Scientist: The target is a cold shock domain-containing protein from Chloroflexota: MHEYRDRTSECQRCGIPFIWTAGEQRAAGGIEPTRRLCPACAQLLPAVSRERGLVKWYNLRRGYGFISRSTGEDLFFHRDALPADAGAIEPNLLLEYGIEHTAKGPQANQIRVLT

The starting antibody Fv, numbered sequentially along each chain, is: VH: EVQLQESGPSLVKPSQTLSLTCSVTGDSISTSLDSWIRKFPGNKLEYMGYINFNGKTNYHPSLKSRISITRDTSKNQHYLQLSSVTTEDTATYYCANWYTDYWGEGTLVTVSA VL: DIVLTQSPATLSVTPGDSVSLSCRASQSVKRHLHWYQQKSHESPRLLIKYASSSVSGIPSRFSGSGSGTDFTLSINSVETEDFGMYFCQQDIISPITFGGGTKLEIK

Here is the predicted structure of the unmutated complex.
């Protein structure tokens, strides 16, 4: 019924106009994304979507813990999301991370330890 | 060592409410995701729902009108209530700590007149 | 709901054989696919998490692979204690769902 055509949109991060192609629209079923980003800003998605927070606690034996966030509920993380070269994980260690939404709720992923 | 143990009646009549308790030792439920899973005859598993560390619940859509998961952190217990049961609710019921891979031993509940 | 289809339904093998069990999801679950073993009269036991990550206390003969929609649990050199049911489970999209299971039995 409806044919998609390339559309000009504005990047919600930088304001520069860009093309939302017919193919991308078709793949999304015509549903406009909640965040429209140009190709350059889309390449920065990990940086834009990342937060920083402090380790609240970490249970070494069980391999999980929680991050205290300034603007949200405590965020679960599992040791599998930690970098291989992470040192001791102790309360108040500063972390940078992405958030993945799962059926168990939000979880931190791709964690980087900030000194 | 984390241990979970289900307790409650093994026989429930149709239309009644099934009530089960999960007692947890070796870990605090206030920092976990506490869940209920059941296994039907024929080896089908169904994830019924959970109560998270912040007290928020999530229920399987088919059960949402009949299920309640609650907890008492001072007793380190969490609870399942399933109202208006039928014979199709006959199953082995497990509690689990979903952030870690600890499961209770399971308790068979038969719904029969 | 995400449907997880396990195949075969039953797999008959001799101890010492190596086997692969399949789990296919009706839509992508990324790597949020976990494998459980349940022997007769026992509770499920987690074998593999996040498609391929090892679990403490699980023999190294168990391994997992795949992402997206197609996943495999491999058992190298099946031992007699390995017979039982195997389930896959996804937890990326509500409701959390299990596969129908594969029964591993002695030939």
């Amino acid at each position: 019924m409806h044919e998609y055509r390339d559309r000009t949109s504005e990047c919600q991060r930088c304001g520069i106009p860009f093309i939302w192609t017919a193919g991308e629209q078709r793949a999304a079923g015509g549903i406009e994304p909640t965040r429209r980003l140009c190709p350059a800003c889309a390449q920065l998605l990990p940086a834009v979507s990342r937060e920083r927070g402090l380790v609240k606690w970490y249970n070494l034996r069980r391999g999980y813990g929680f991050i205290s966030r300034s603007t949200g509920e405590d965020l679960f993380f599992h040791r599998d999301a930690l970098p291989a070269d992470a040192g001791a994980i102790e309360p108040n260690l500063l972390l940078e991370y992405g958030i993945e939404h799962t059926a168990k709720g939000p979880q931190a992923n791709q964690i980087r330890v900030l000194t | 060592e984390v241990q979970l143990q289900e307790s409650g009646p093994s026989l429930v009549k149709p239309s009644q409410t099934l009530s089960l308790t999960c007692s947890v030792t070796g870990d605090s439920i206030s920092t976990s995701l506490d869940s209920w899973i059941r296994k039907f005859p024929g080896n089908k598993l169904e994830y019924m729902g959970y109560i998270n560390f912040n007290g928020k619940t999530n229920y399987h859509p088919s059960l949402k009108s009949r299920i309640s998961i609650t907890r008492d952190t001072s007793k380190n217990q969490h609870y399942l209530q399933l109202s208006s049961v039928t014979t199709e609710d006959t199953a082995t019921y497990y509690c689990a700590n979903w952030y870690t891979d600890y499961w209770g031993e399971g308790t068979l509940v038969t719904v029969s007149a | 709901d995400i449907v997880l289809t396990q195949s075969p339904a039953t797999l008959s093998v001799t101890p010492g054989d190596s086997v692969s069990l399949s789990c296919r999801a009706s839509q992508s679950v990324k790597r949020h696919l976990h494998w459980y073993q349940q022997k007769s009269h026992e509770s499920p036991r987690l074998l593999i998490k996040y498609a391929s990550s090892s679990v403490s206390g699980i023999p190294s003969r168990f391994s997992g692979s795949g992402s997206g929609t197609d996943f495999t649990l491999s058992i190298n050199s099946v031992e007699t204690e390995d017979f039982g049911m195997y389930f896959c489970q996804q937890d990326i999209i509500s409701p959390i769902t299990f596969g129908g299971g594969t029964k591993l039995e002695i030939k």

Colleague: Every structure and binding outcome here is predicted, not measured.

Scientist: How's binding affected by heavy Tyr99His + light His32Val? The tyrosine rests against target Phe66 and Phe76, and the histidine hydrogen-bonds to target Glu100.

Colleague: Very negatively, in the prediction. No reliable pose emerges, so there are no new contacts to read. Shrinking an aromatic contact, removing a hydrogen-bond donor, or both could be responsible.

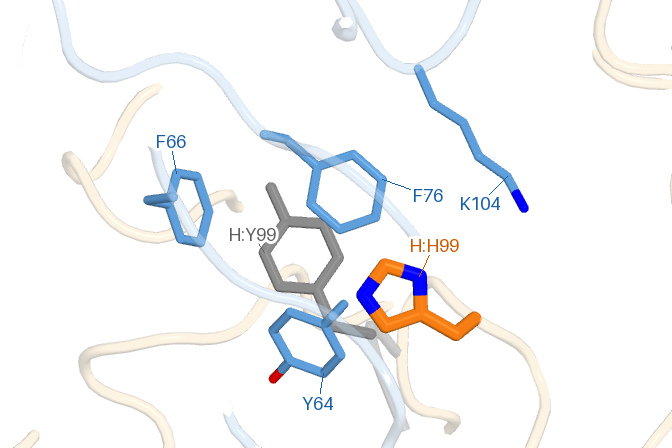
Heavy Tyr99His near target Tyr64, Phe66, Phe76 and Lys104, with old side chains gray, new ones orange and target residues blue. The close-ups each come from a single predicted structure, whose polar contacts are dashed; the text goes by what most predictions agree on, which may be fewer bonds.

Scientist: In which direction does heavy Phe53Ile + light Lys30Ser + light Lys49Tyr push binding? The old residues meet target Phe66, Glu100 and His78, respectively.

Colleague: Sharply downward, as modelled. Ile53 and Tyr49 keep their partners, but Ser30 gives up the salt bridge to Glu100, and light Tyr50 loses its hydrogen bond to target Gln107. Those polar losses may explain it.

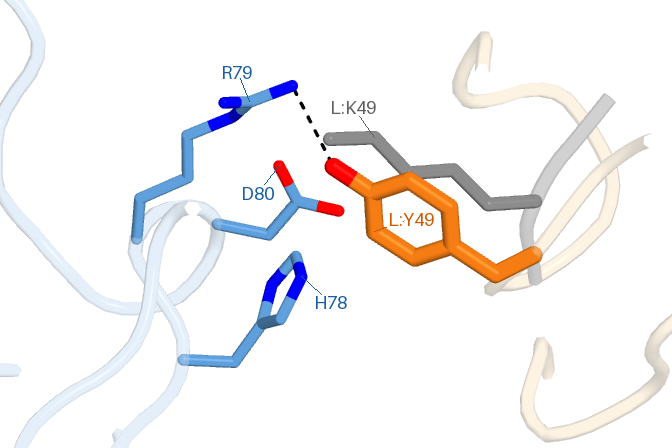
Light Lys49Tyr near target His78, Arg79 and Asp80.

Scientist: Tell me plainly whether heavy Phe53Val + heavy Thr100Glu helps or harms binding. Phe53 touches target Phe66, and Thr100 touches target Arg62 and Tyr64.

Colleague: It's predicted to help, and this mutant becomes the current lead. Heavy Glu100 forms a salt bridge with target Lys104, which light Ile96 now also touches. That charge pairing probably outweighs both Val53 and heavy Tyr99 losing contact with Phe66.

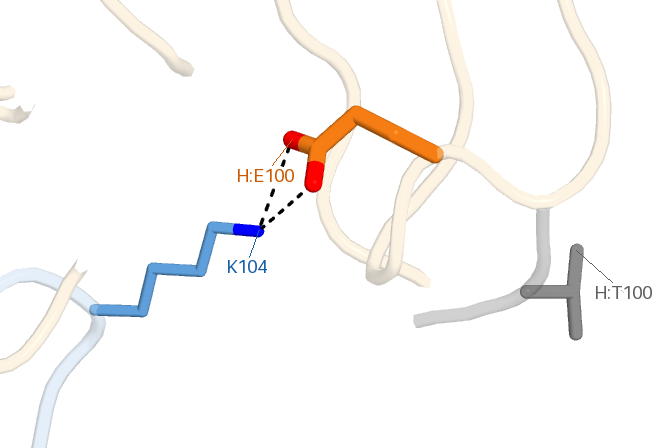
Heavy Thr100Glu near target Lys104, with the old binder laid onto the new pose.

Scientist: What does heavy Thr31Met + light Tyr50Ser do? Thr31 has no consistent partner, while Tyr50 lies against target His78 and Asp80 and hydrogen-bonds to Gln107.

Colleague: Predicted binding falls. Met31 reaches target Trp57, but Ser50 holds nothing, and light Arg31 loses its salt bridge to Asp80. Serine seems too short to span the tyrosine's patch.

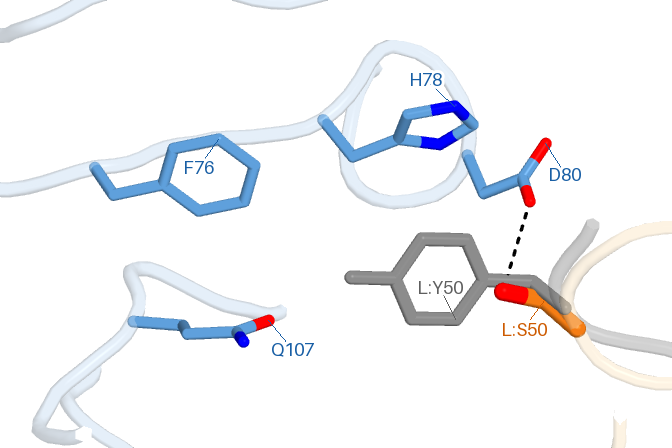
Light Tyr50Ser near target Phe76, His78, Asp80 and Gln107.

Scientist: Which way does heavy Asn54Gly + heavy Trp98Leu + light Ile92Lys push binding? Asn54 hydrogen-bonds to target Glu73, Trp98 touches target Phe76 and Lys104, and Ile92 touches target Glu100, Thr102 and Ala103.

Colleague: Nowhere much in the model, so the current lead stays. Lys92 adds a salt bridge to Glu100 and a hydrogen bond to the target's His101 backbone. Gly54 loses Glu73 and Leu98 loses Phe76, so gains and losses may cancel.

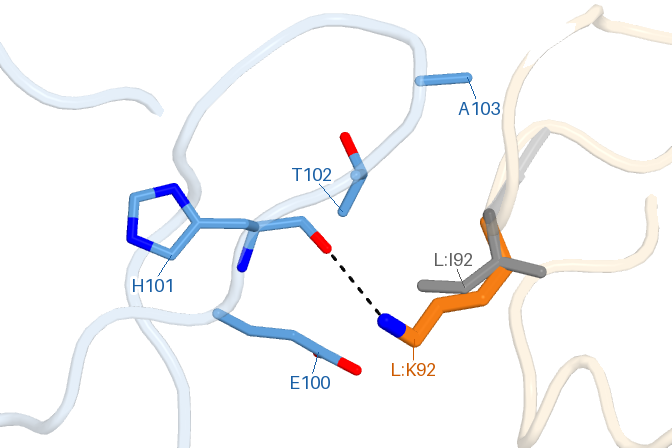
Light Ile92Lys near target Glu100, His101, Thr102 and Ala103.

Scientist: Does heavy Trp98Glu + light Lys30Arg + light Ile92Lys help or harm? Trp98 and Ile92 start with those same contacts, and Lys30 pairs with target Glu100.

Colleague: It helps, by the prediction, and all three changes enter the current lead. Glu98 forms a salt bridge with target Lys104, while Arg30 and Lys92 both press against Glu100 and pair with its charge. Matching charges on both sides is the likely benefit, though no change earns the credit alone.

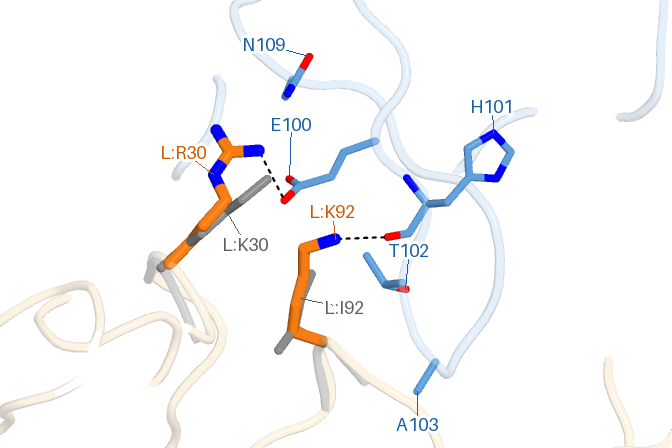
Light Ile92Lys and light Lys30Arg near target Glu100, His101, Thr102, Ala103 and Asn109.

Scientist: How's binding affected by heavy Tyr50Glu + light His32Glu + light Tyr50Asp? Heavy Tyr50 holds target Ala103 and Lys104, His32 holds target Glu100, and light Tyr50 covers target His78, Asp80 and Gln107.

Colleague: The prediction is strongly negative, with no trustworthy pose. Three rings disappear, and the new light-chain acids would face target Glu100 and Asp80, so repulsion plausibly adds to the lost packing.

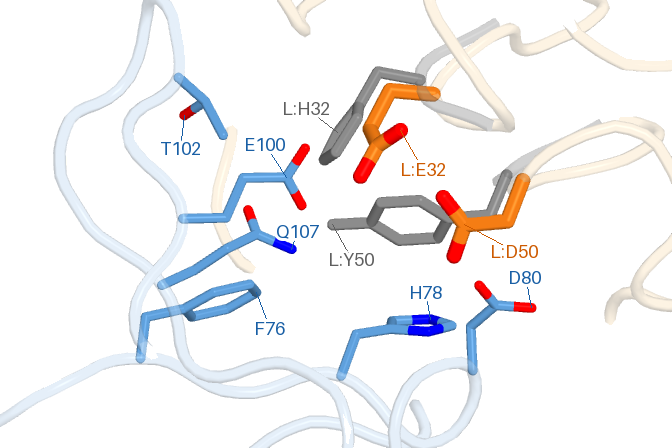
Light Tyr50Asp and light His32Glu, laid onto the earlier pose, near target Phe76, His78, Asp80, Glu100, Thr102 and Gln107.

Scientist: Where does heavy Glu98Gln + light Tyr50Asn + light Ser94Trp send binding? Glu98 pairs with target Lys104, Tyr50 covers the patch around target His78, and Ser94 grazes target Ala103.

Colleague: Downward, as computed. Trp94 settles against Ala103, but neutral Gln98 keeps only a backbone hydrogen bond to Lys104. Asn50 merely brushes target Asp80, and light Arg31 again loses its salt bridge there, suggesting that the tyrosine also supports that pairing.

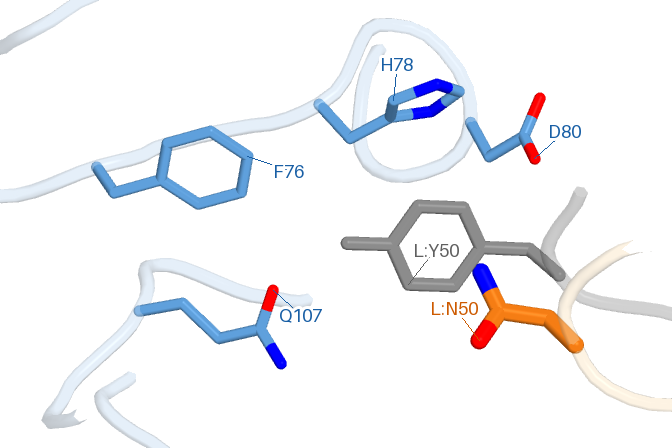
Light Tyr50Asn near target Phe76, His78, Asp80 and Gln107.

Scientist: Tell me whether heavy Ser32Asp + light Ser54Arg helps or harms. Ser32 has no regular contact, and Ser54 hydrogen-bonds through its backbone to target Arg79.

Colleague: It helps in the model, and the current lead takes both. Asp32 hydrogen-bonds to target Tyr64 and sits against it and Phe66, while heavy Glu98 gains a backbone hydrogen bond to Tyr64. Arg54 just keeps the existing bond, so I suspect the aspartate matters more.

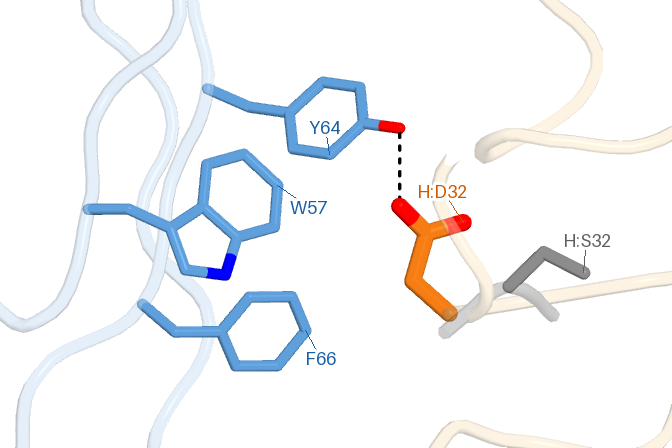
Heavy Ser32Asp near target Trp57, Tyr64 and Phe66.

Scientist: What about heavy Tyr99Asp + light Arg31Lys? Tyr99 now touches target Tyr64, Phe66, Phe76 and Lys104, and Arg31 pairs with target Asp80.

Colleague: The predicted effect is negative. Lys31 keeps its salt bridge and Asp99 makes one with Lys104, but the packing from position 99 onto the three rings vanishes. Another charge pair apparently can't replace it.

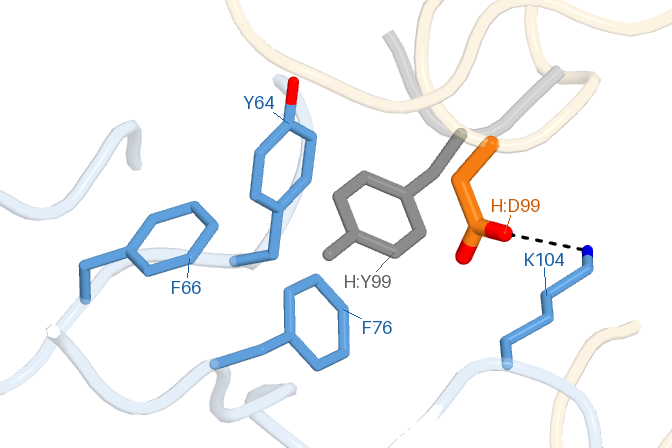
Heavy Tyr99Asp near target Tyr64, Phe66, Phe76 and Lys104.

Scientist: In which direction does heavy Tyr99Phe + light Ser52Ile push binding? Tyr99 sits in that aromatic cluster, and Ser52 only skims target Asp80.

Colleague: Downward, in the prediction. Phe99 keeps the three rings but loses target Lys104, and heavy Asp32 and Val53 stop packing on target Phe66. Ile52 still only skims Asp80. The hydroxyl may help seat the ring, though the contacts don't settle that.

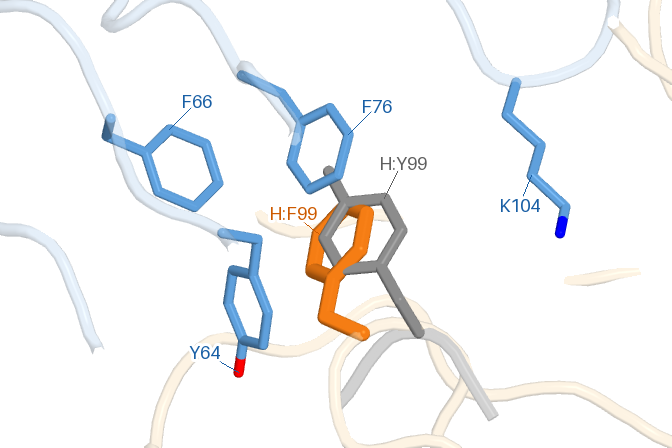
Heavy Tyr99Phe near target Tyr64, Phe66, Phe76 and Lys104.

Scientist: Does heavy Glu100Trp + light Arg30His help or harm? Heavy Glu100 pairs with target Lys104, and Arg30 with target Glu100.

Colleague: It's expected to harm. His30 manages a hydrogen bond instead of a salt bridge. Trp100 reaches target Asn59, Arg62 and Tyr64, and heavy Glu98 takes over Lys104, but heavy Asp32 loses Tyr64 and Phe66. The bulky ring may displace it.

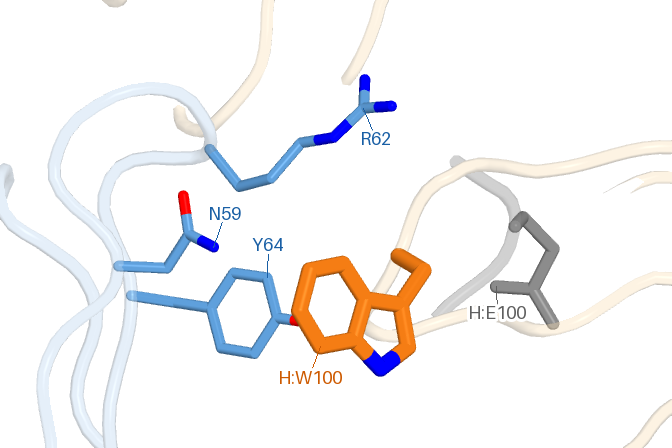
Heavy Glu100Trp near target Asn59, Arg62 and Tyr64, with the old binder laid onto the new pose.

Scientist: How's binding affected by light Arg30Asn + light Ile93Val? Arg30 has its salt bridge to target Glu100, and Ile93 grazes target Ala103.

Colleague: It isn't, really, in the model, and neither change is kept. Asn30 hydrogen-bonds to Glu100, and Val93 still grazes Ala103. A neutral donor seems enough here, perhaps because light Lys92 already supplies a positive charge.

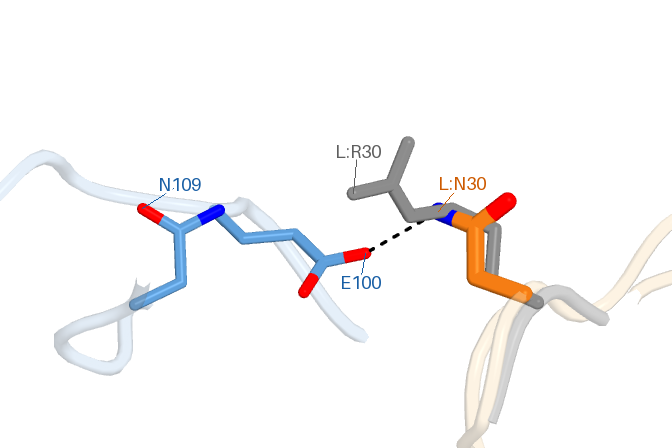
Light Arg30Asn near target Glu100 and Asn109.

Scientist: Which way does binding go with heavy Asp32Ser + heavy Tyr99Gly + light Ser56Lys? Asp32 and Tyr99 both contact target Tyr64 and Phe66, and Ser56 touches target Arg61.

Colleague: It's predicted to go down. All three new residues make only glancing contact. Heavy Asp27 picks up target Arg62 and heavy Thr31 reaches target Trp57, but that probably can't make up for uncovering the aromatic cluster.

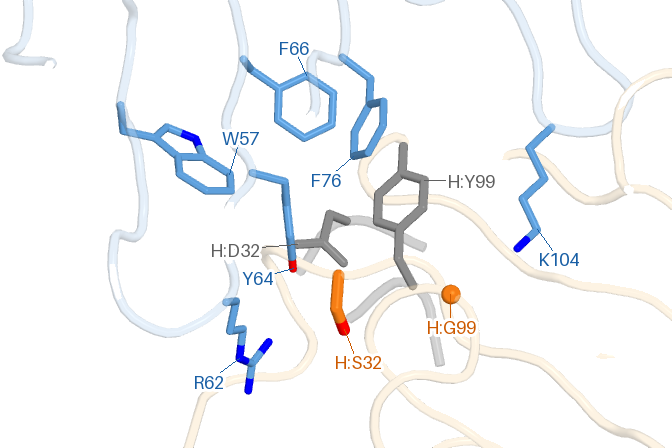
Heavy Tyr99Gly and heavy Asp32Ser near target Trp57, Arg62, Tyr64, Phe66, Phe76 and Lys104.

Scientist: Plainly, does heavy Tyr99Leu + light Arg30Lys help or harm? Tyr99 spans the three target rings and Lys104, and Arg30 pairs with target Glu100.

Colleague: It harms, as computed. Lys30 keeps the salt bridge, but Leu99 reaches only target Tyr64 and Phe76, and heavy Asp32 loses its packing. Being hydrophobic seems insufficient at position 99.

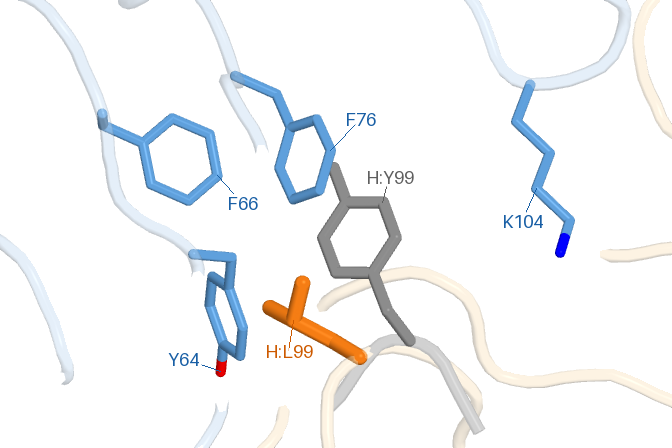
Heavy Tyr99Leu near target Tyr64, Phe66, Phe76 and Lys104.

Scientist: Which design comes out best overall?

Colleague: The current lead, predicted to bind far better than the start. It carries heavy Ser32Asp + Phe53Val + Trp98Glu + Thr100Glu and light Lys30Arg + Ser54Arg + Ile92Lys: VH: EVQLQESGPSLVKPSQTLSLTCSVTGDSISTDLDSWIRKFPGNKLEYMGYINVNGKTNYHPSLKSRISITRDTSKNQHYLQLSSVTTEDTATYYCANEYEDYWGEGTLVTVSA VL: DIVLTQSPATLSVTPGDSVSLSCRASQSVRRHLHWYQQKSHESPRLLIKYASSRVSGIPSRFSGSGSGTDFTLSINSVETEDFGMYFCQQDKISPITFGGGTKLEIK

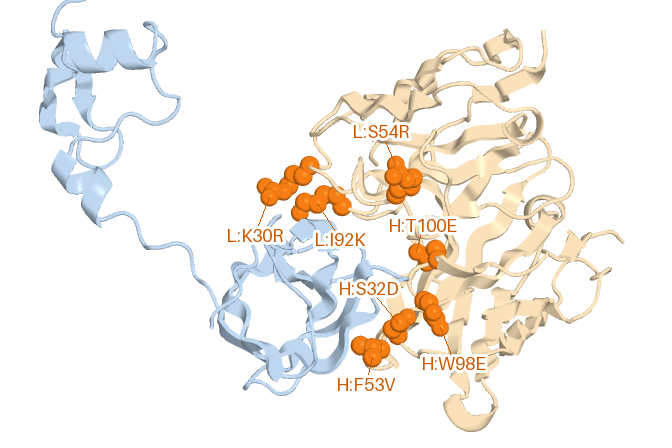
The whole final complex, with the target pale blue, the binder pale orange and side chains that differ from the start as orange spheres.

Scientist: So what does this target want from a binder?

Colleague: The predictions favor aromatic packing flanked by matched charges, though every mutant combines changes, so individual roles are inferred. Target Tyr64, Phe66 and Phe76 suit tyrosine at heavy 99, with aspartate at heavy 32 hydrogen-bonding to Tyr64. Light Tyr50 covers target His78, Asp80 and Gln107, while heavy Tyr50 holds target Ala103 and Lys104.

Acids at heavy 100 and light 91 pair with target Lys104, and heavy Glu98 ends up paired with target Arg62. Target Glu100 favors positive or hydrogen-bonding partners at light 30, 32 and 92, and target Asp80 pairs with a basic residue at light 31.

The predictions argue against replacing heavy Tyr99, even with phenylalanine, shrinking light Tyr50, putting a bulky ring at heavy 100, or placing acids opposite target Glu100 and Asp80.